Biochemist: A helical proline tucked against the binder's CDR3 marks this site on an RNA polymerase subunit H/Rpb5 C-terminal domain-containing protein from a viral metagenome.

The target sequence is: MDSNNSYIKQLYTARNNIISYLKNNGYDCEEFDHFCIEEINIMKNTDELSFMVSNTLGEKCYIKYVIDESYKHNVLKKTNFPGIIYDIFVDPDKKVLGKKDTLLIITTNYSEDSMHQIIKSAWEIDNHFIVLFTLAHLQINILNHSYVPKHIKLTDDEKMEFLKTYNVNETQIPEISRFDPVARAICLKPNDVCKIIRYDKISFNNDYYRICVS

The starting nanobody is: QVQLVESGGGLVQAGDSLRVSCAGSGFTDNLIYMGWFRQAPGKEREFVASIFGTGVTLYADSVRGRFTISRDNAESMMYLQMNSLKPEDTAVYYCAAEELIVTPGFSVRFVLYWGQGTQVTVSS

The two are predicted to dock like this:
């Protein structure tokens, strides 16, 4: 089997799964959905895979592919990642995202330790929100996985109602890492709260809540 | 807990073939891929080959056409057949596997496991 053909199949699968996440998160993906494998291959070869979507509040999500024309590891590096962030969020000539927006990066890098530190710093210092996936991570649909319960991100108003109703403060809520694959798929920011829903109708009173941490 | 144990390394001459194996245990149903990486002295660990749950394989350009990755799910074994070996293939070869893990508390993680490595040395 040609390794380039296998790479294109992985890109196709990852695209379908990321579109699924974006739709779940309320983004309008119609313009960028429904491409076949042959179209994905052309877009890869012409550097046209990256795309931007918006929700009804005008908040943007930029899906940026950081990949090569053939499959290579470590395309996203400690040395180039900060420049990418600067270009997208800061540079007056190139910036396309603001503080309410999301940068979602798809790459081939399998080691995430140094990338997670950069992602943490971008949020803590500048409030730039970044989510990172590898192609391998996107070969499965995390949100539709049979072992993964539904996670619903609460709005700010819903979070305040939850805190009041249960008479709790944020430090009393069990934590979920922002790097949890589900937290990434639903774009939880630090201090967002999500509700975890079981499908067991008989014990529905045991809804679970988690607060996102860095 | 996933455990990966490599075997089959050794000393061979340039042009020879060698087959390395990885015995795996403790996998869940949520395996994303298995693969091989290698590390030569003084160099960073580099990708060699991977095989995904779908059967899709990927190879580094430096080994394409010479190495073949395969998997026997019934025996929980992965193999790397290395043909036409060159001195620059000398390295410690590591088996790797990545899974999606869901805990009873609904924490979800990508977990990457590594074996201890097996030495492959190719002399001229």

How do they meet?

Structural biologist: All structures and binding effects here are predictions, with no binder made or assayed. Numbering runs sequentially along each chain, without an antibody scheme. The proline is target P181, contacted by binder L100, V108 and F110. CDR1 lies near target A136 and H145, CDR2 near target S6 and Q10, and framework F37 and F47 meet target H73.

Biochemist: What does F106→G/F110→L do in CDR3?

Structural biologist: It is predicted to be strongly deleterious. Binder F106 originally rests on target P149, I196 and Y208, while F110 sits among target F133, H137, I142, P181 and R184. The mutant has no reliable placement. Lost aromatic packing is a plausible cause, but the two mutations cannot be separated.

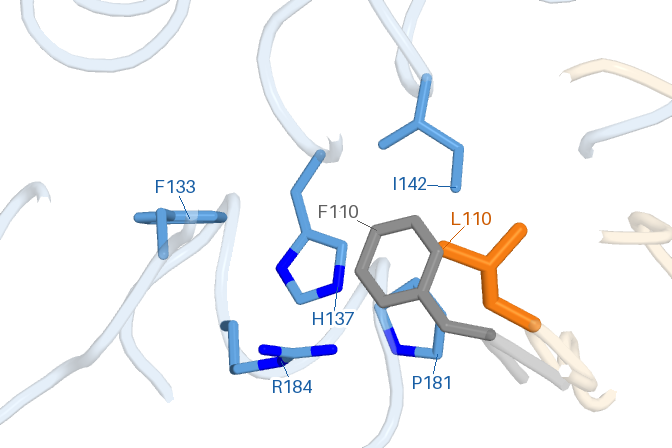
Binder F110→L beside target F133, H137 and P181, with the old side chain gray, the new one orange and target residues blue. Throughout, dashed lines are the polar contacts of just the one model drawn; a bond that most other predictions lack is treated as absent in the text.

Biochemist: And N30→T/V102→S?

Structural biologist: This mutant outperforms the start in silico and becomes the working design. In CDR1, T30 keeps the hydrogen bond to target H145 but gives up asparagine's packing on H145 and Y147. In CDR3, S102 loses valine's contact with target Y147. The benefit may arise elsewhere: binder Y33 and D61 gain hydrogen bonds to target N109 and S70, respectively, and binder L58 reaches target Q10.

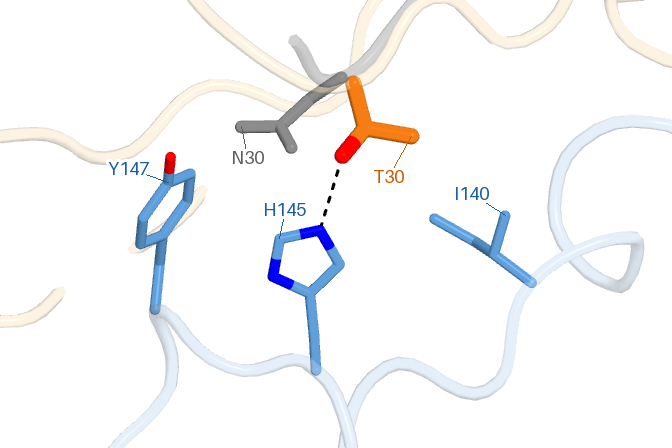
Binder N30→T near target I140, H145 and Y147.

Biochemist: How does I32→M/E98→R/R109→F compare?

Structural biologist: It is predicted to impair binding severely. In the working design, CDR1 I32 contacts target A136, while in CDR3, E98 hydrogen-bonds to target H137 and R109 only grazes target P181. The mutant's position is uncertain. Arginine cannot accept a hydrogen bond as glutamate does, which may matter, though the other mutations could contribute.

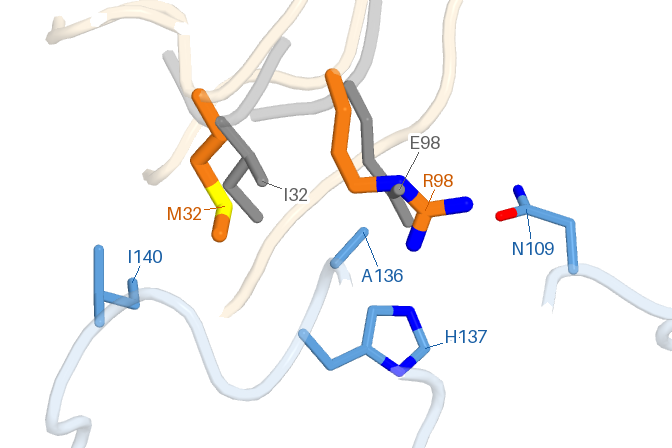
Binder I32→M/E98→R laid onto the earlier pose, near target A136, H137 and I140.

Biochemist: What about Y33→K/L58→Y?

Structural biologist: It underperforms by a wide margin in silico, with no dependable pose. CDR1 Y33 normally bonds to target N109 and rests on A136, and CDR2 L58 nestles among target S6, Y7, Q10 and Y71. Lysine lacks the ring, and tyrosine may crowd leucine's space. Either could be responsible.

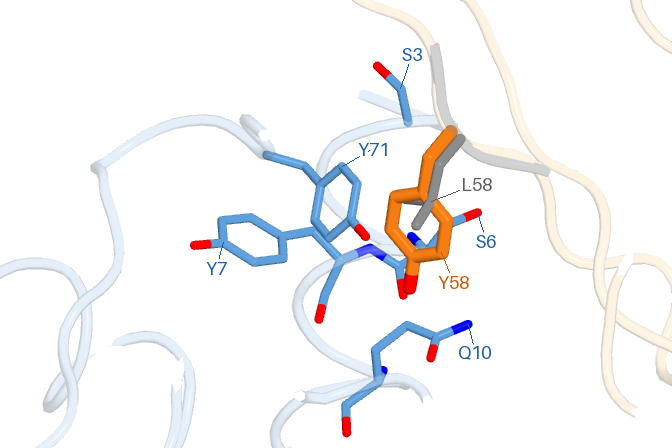
Binder L58→Y laid onto the earlier pose, near target S6, Y7, Q10 and Y71.

Biochemist: And V56→A alone, in CDR2?

Structural biologist: That is predicted to be beneficial, and it joins the working design. Valine lies against target S6, whereas alanine just brushes S6 and Q10. Binder E98 also comes close to the similarly charged target E112. These contacts do not explain the gain.

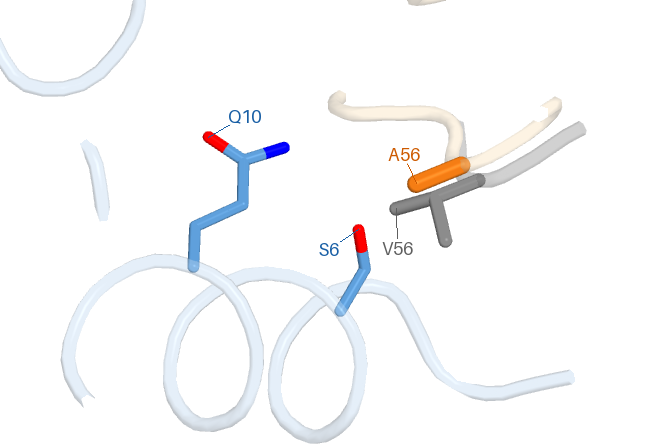
Binder V56→A beside target S6 and Q10.

Biochemist: What happens with L100→G/F110→W?

Structural biologist: A large loss of binding is predicted, and no clear pose emerges. Glycine removes the CDR3 leucine that contacts target I140, H145 and P181. Tryptophan may be too large for phenylalanine's place by target F133 and H137. Both could disturb the same largely hydrophobic patch.

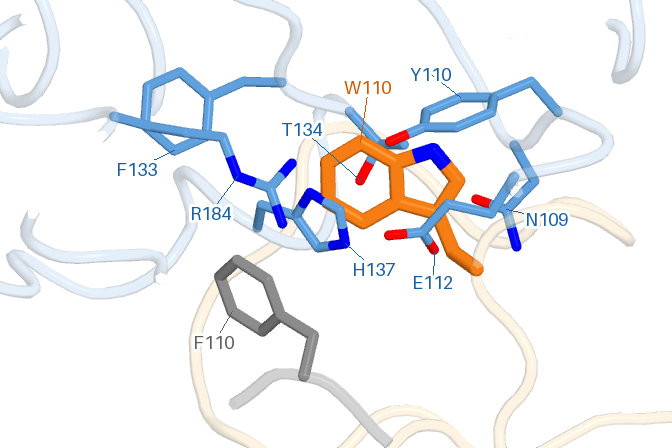
Binder F110→W laid onto the earlier pose, near target F133, H137 and R184.

Biochemist: How about S102→V/S107→T/V108→S, all in CDR3?

Structural biologist: Together they are predicted to improve binding, and all are carried forward. Binder S102 by now touches target Y147, and valine extends that contact to V148. Binder T107 only skims target E175, D180 and R210. Binder S108 retains valine's backbone hydrogen bond to target D180 and its packing on P181, while its hydroxyl adds a bond to the D180 carboxylate. Binder D29 also gains a bond to target H145, and the like-charge approach to target E112 disappears. No single mutation can take the credit.

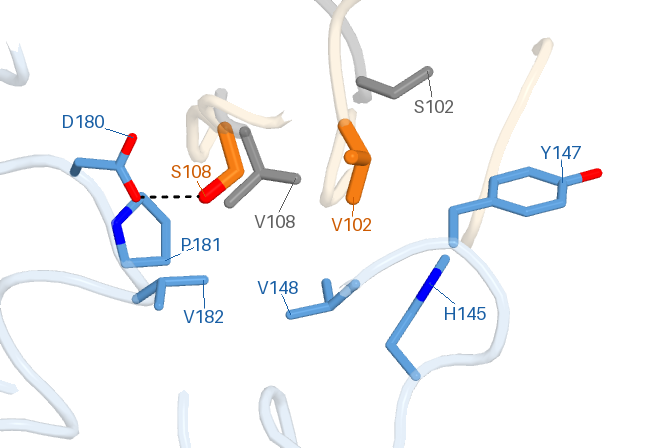
Binder S102→V/V108→S near target Y147, V148, D180 and P181.

Biochemist: What is the effect of A56→Y/F106→L/R109→M?

Structural biologist: It is predicted to be neutral, so the working design stays. Binder Y56 reaches beyond alanine to lie on target K9 and Q10. Binder L106 keeps phenylalanine's contacts with target P149, I196 and R198, suggesting that an aliphatic side chain can serve there. Binder M109, like arginine, hardly meets target P181. Gains and losses could be cancelling.

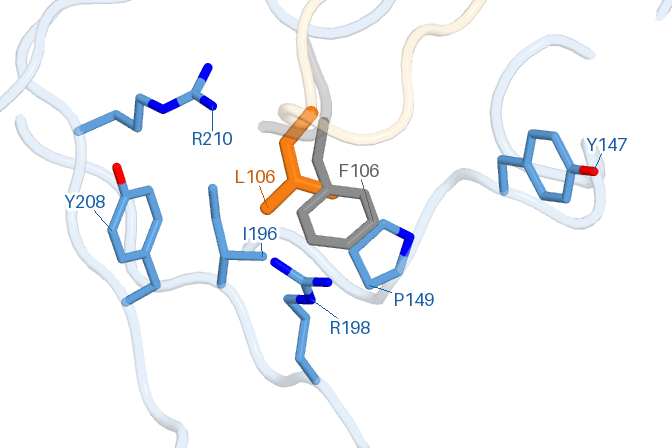
Binder F106→L near target P149, I196 and R198.

Biochemist: And T107→G/S108→V?

Structural biologist: This mutant greatly underperforms in silico. Binder G107 has no lasting contact, and V108 touches target V148 and P181 but loses the hydrogen bonding to D180. The pose shifts, and binder D29 and T30 lose their bonds to target H145. Since valine holds the backbone bond in earlier designs, a flexible glycine beside it may share the blame.

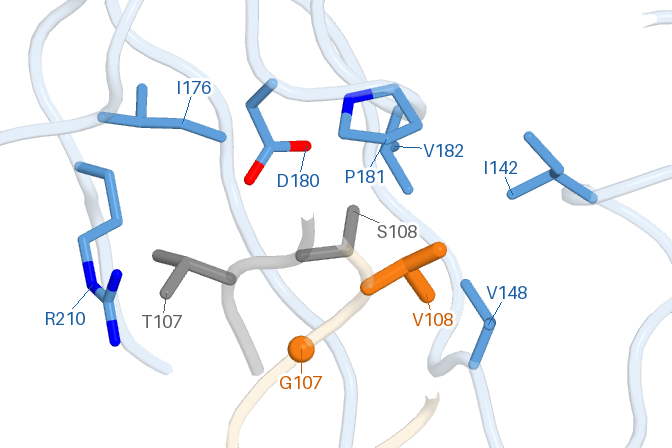
Binder T107→G/S108→V near target V148, D180 and P181.

Biochemist: What does E98→D do?

Structural biologist: It is predicted to impair binding. Aspartate still hydrogen-bonds to target H137, but binder Y33 loses its bond to target N109, and binder D29 and L100 lose packing on target Y147 and H145, respectively. Perhaps the shorter acid reaches its partner only by displacing neighbouring loops.

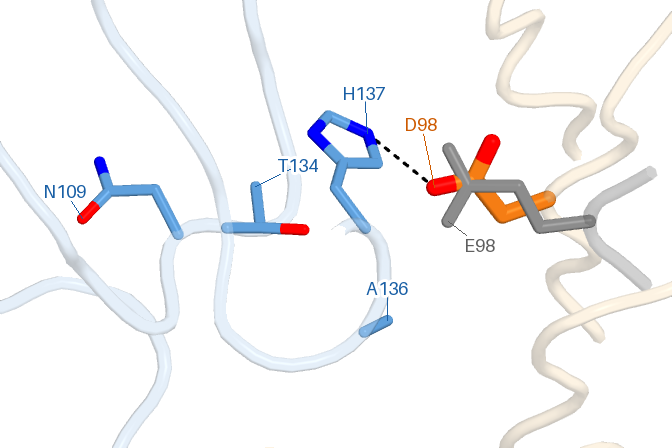
Binder E98→D near target N109 and H137.

Biochemist: And T30→G in CDR1?

Structural biologist: The prediction is deleterious. Threonine touches target I140 and bonds to H145, and glycine does neither. Adjacent binder D29 also loses its bond to H145, so the threonine may help organize this stretch of loop.

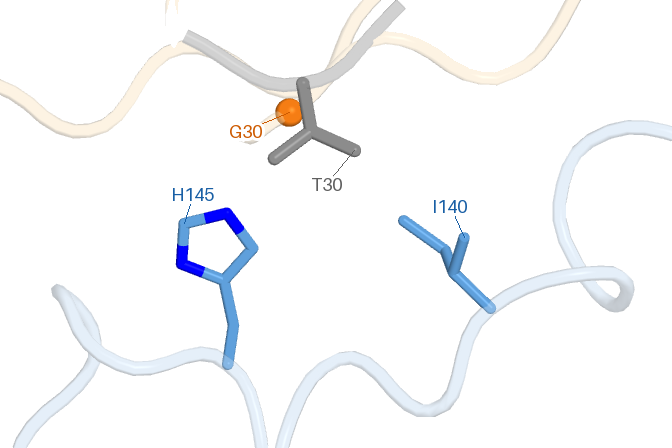
Binder T30→G beside target I140 and H145.

Biochemist: How does A56→R fare?

Structural biologist: It underperforms the working design in silico. Unlike alanine, arginine lies along target K9 and Q10 and hydrogen-bonds to T13, while binder Y33 loses its bond to target N109. A positive charge beside that lysine may cost more than the added contacts return.

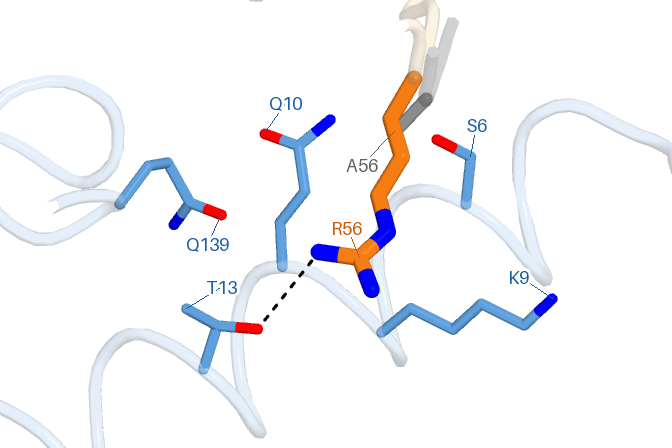
Binder A56→R near target K9, Q10 and T13.

Biochemist: What about V102→P/F106→P/R109→L?

Structural biologist: That combination is predicted to be highly deleterious, and it cannot be placed with confidence. It replaces binder V102, on target Y147 and V148, and binder F106, on target P149, I196 and R198, along with the peripheral R109. Prolines restrict the backbone and might reshape CDR3.

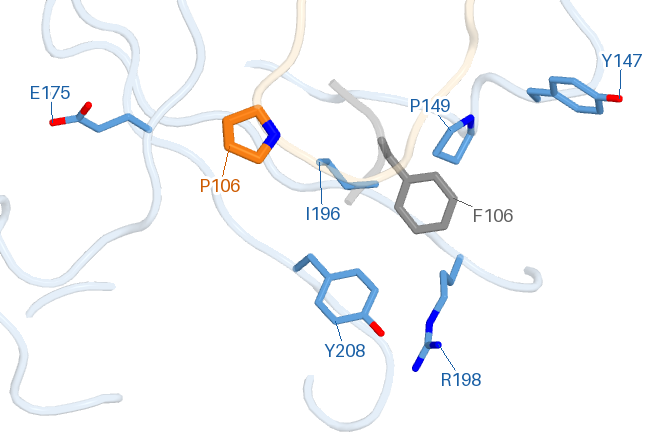
Binder F106→P laid onto the earlier pose, near target P149, I196 and R198.

Biochemist: And S108→D by itself?

Structural biologist: Predicted binding is sharply impaired, leaving no trustworthy pose. The binder's hydroxyl partner for target D180 becomes another carboxylate. Repulsion between the acids is the likely explanation.

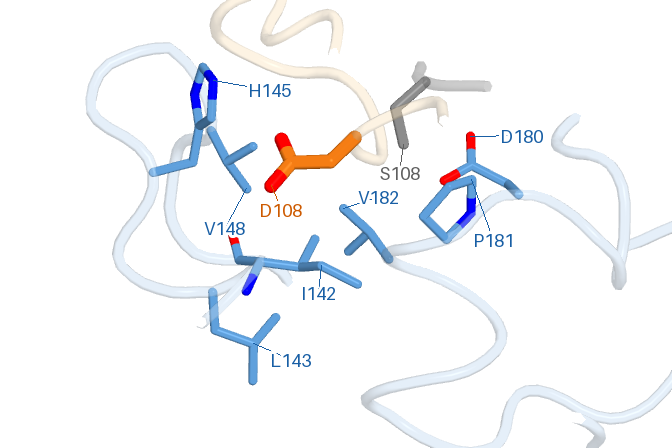
Binder S108→D laid onto the earlier pose, near target D180 and P181.

Biochemist: What comes of Y59→H/S108→G?

Structural biologist: It underperforms in silico. CDR2 H59 gains a backbone hydrogen bond to target S3, where tyrosine has no stable contact. Binder G108 keeps the backbone bond to target D180 but loses the hydroxyl bond and the packing on P181. Binder L100 and F110 also slip from target I140 and I142, respectively.

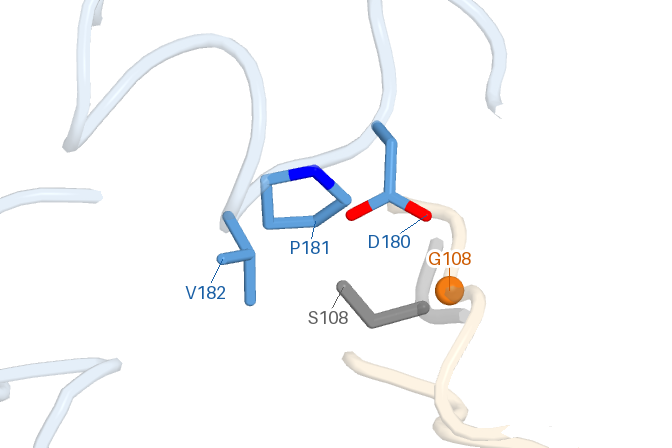
Binder S108→G beside target D180, P181 and V182.

Biochemist: And Y59→S?

Structural biologist: It is neutral in the predictions and is not kept. Serine gains the same backbone bond to target S3 as histidine. This position seems tolerant, which suggests that S108→G drives the preceding loss.

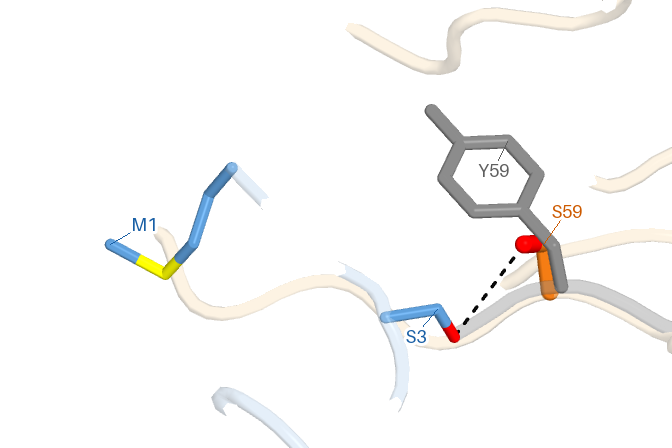
Binder Y59→S near target M1 and S3.

Biochemist: What does L100→V/T107→R/S108→H do?

Structural biologist: It is predicted to impair binding greatly, with no credible pose. Valine shortens the binder leucine that spans target I140, I142, H145 and P181. Arginine replaces a lightly touching threonine, and histidine may not fit serine's place beside target D180. Their separate effects are unresolved.

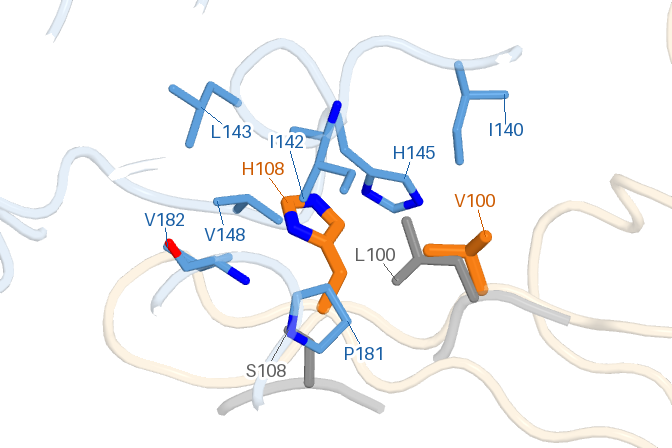
Binder L100→V/S108→H laid onto the earlier pose, near target I140, I142, H145 and P181.

Biochemist: Which design comes out best overall?

Structural biologist: The one carrying N30→T/V56→A/S107→T/V108→S, with position 102 back to valine. It far outperforms the start in silico, and its interface is confidently predicted.

Its sequence is: QVQLVESGGGLVQAGDSLRVSCAGSGFTDTLIYMGWFRQAPGKEREFVASIFGTGATLYADSVRGRFTISRDNAESMMYLQMNSLKPEDTAVYYCAAEELIVTPGFTSRFVLYWGQGTQVTVSS

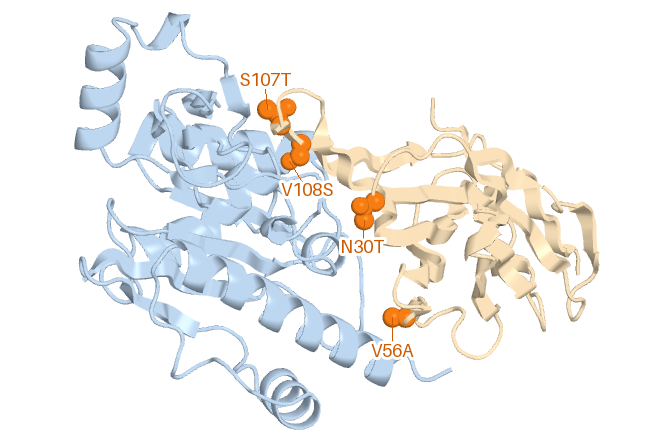
The final complex, with the target pale blue, the binder pale orange and side chains that differ from the start as orange spheres.

Biochemist: So what does this target want from a binder?

Structural biologist: The predictions favor a CDR3 with hydrophobic L100 and F110 around target I142 and P181, valine at 102 against target Y147 and V148, and phenylalanine or possibly leucine at 106 against target P149 and I196. Binder Y33 and L58 extend the interface and appear worth keeping. That evidence comes from combined mutations.

Single mutations speak more directly: serine is favored over aspartate at 108 for target D180, glutamate over aspartate at 98 for target H137, threonine over glycine at 30 for target H145, and alanine over valine or arginine at 56. The predictions also caution against glycine or proline in CDR3 positions that carry side-chain contacts, against resizing binder F110, and against assuming that an added contact means stronger binding.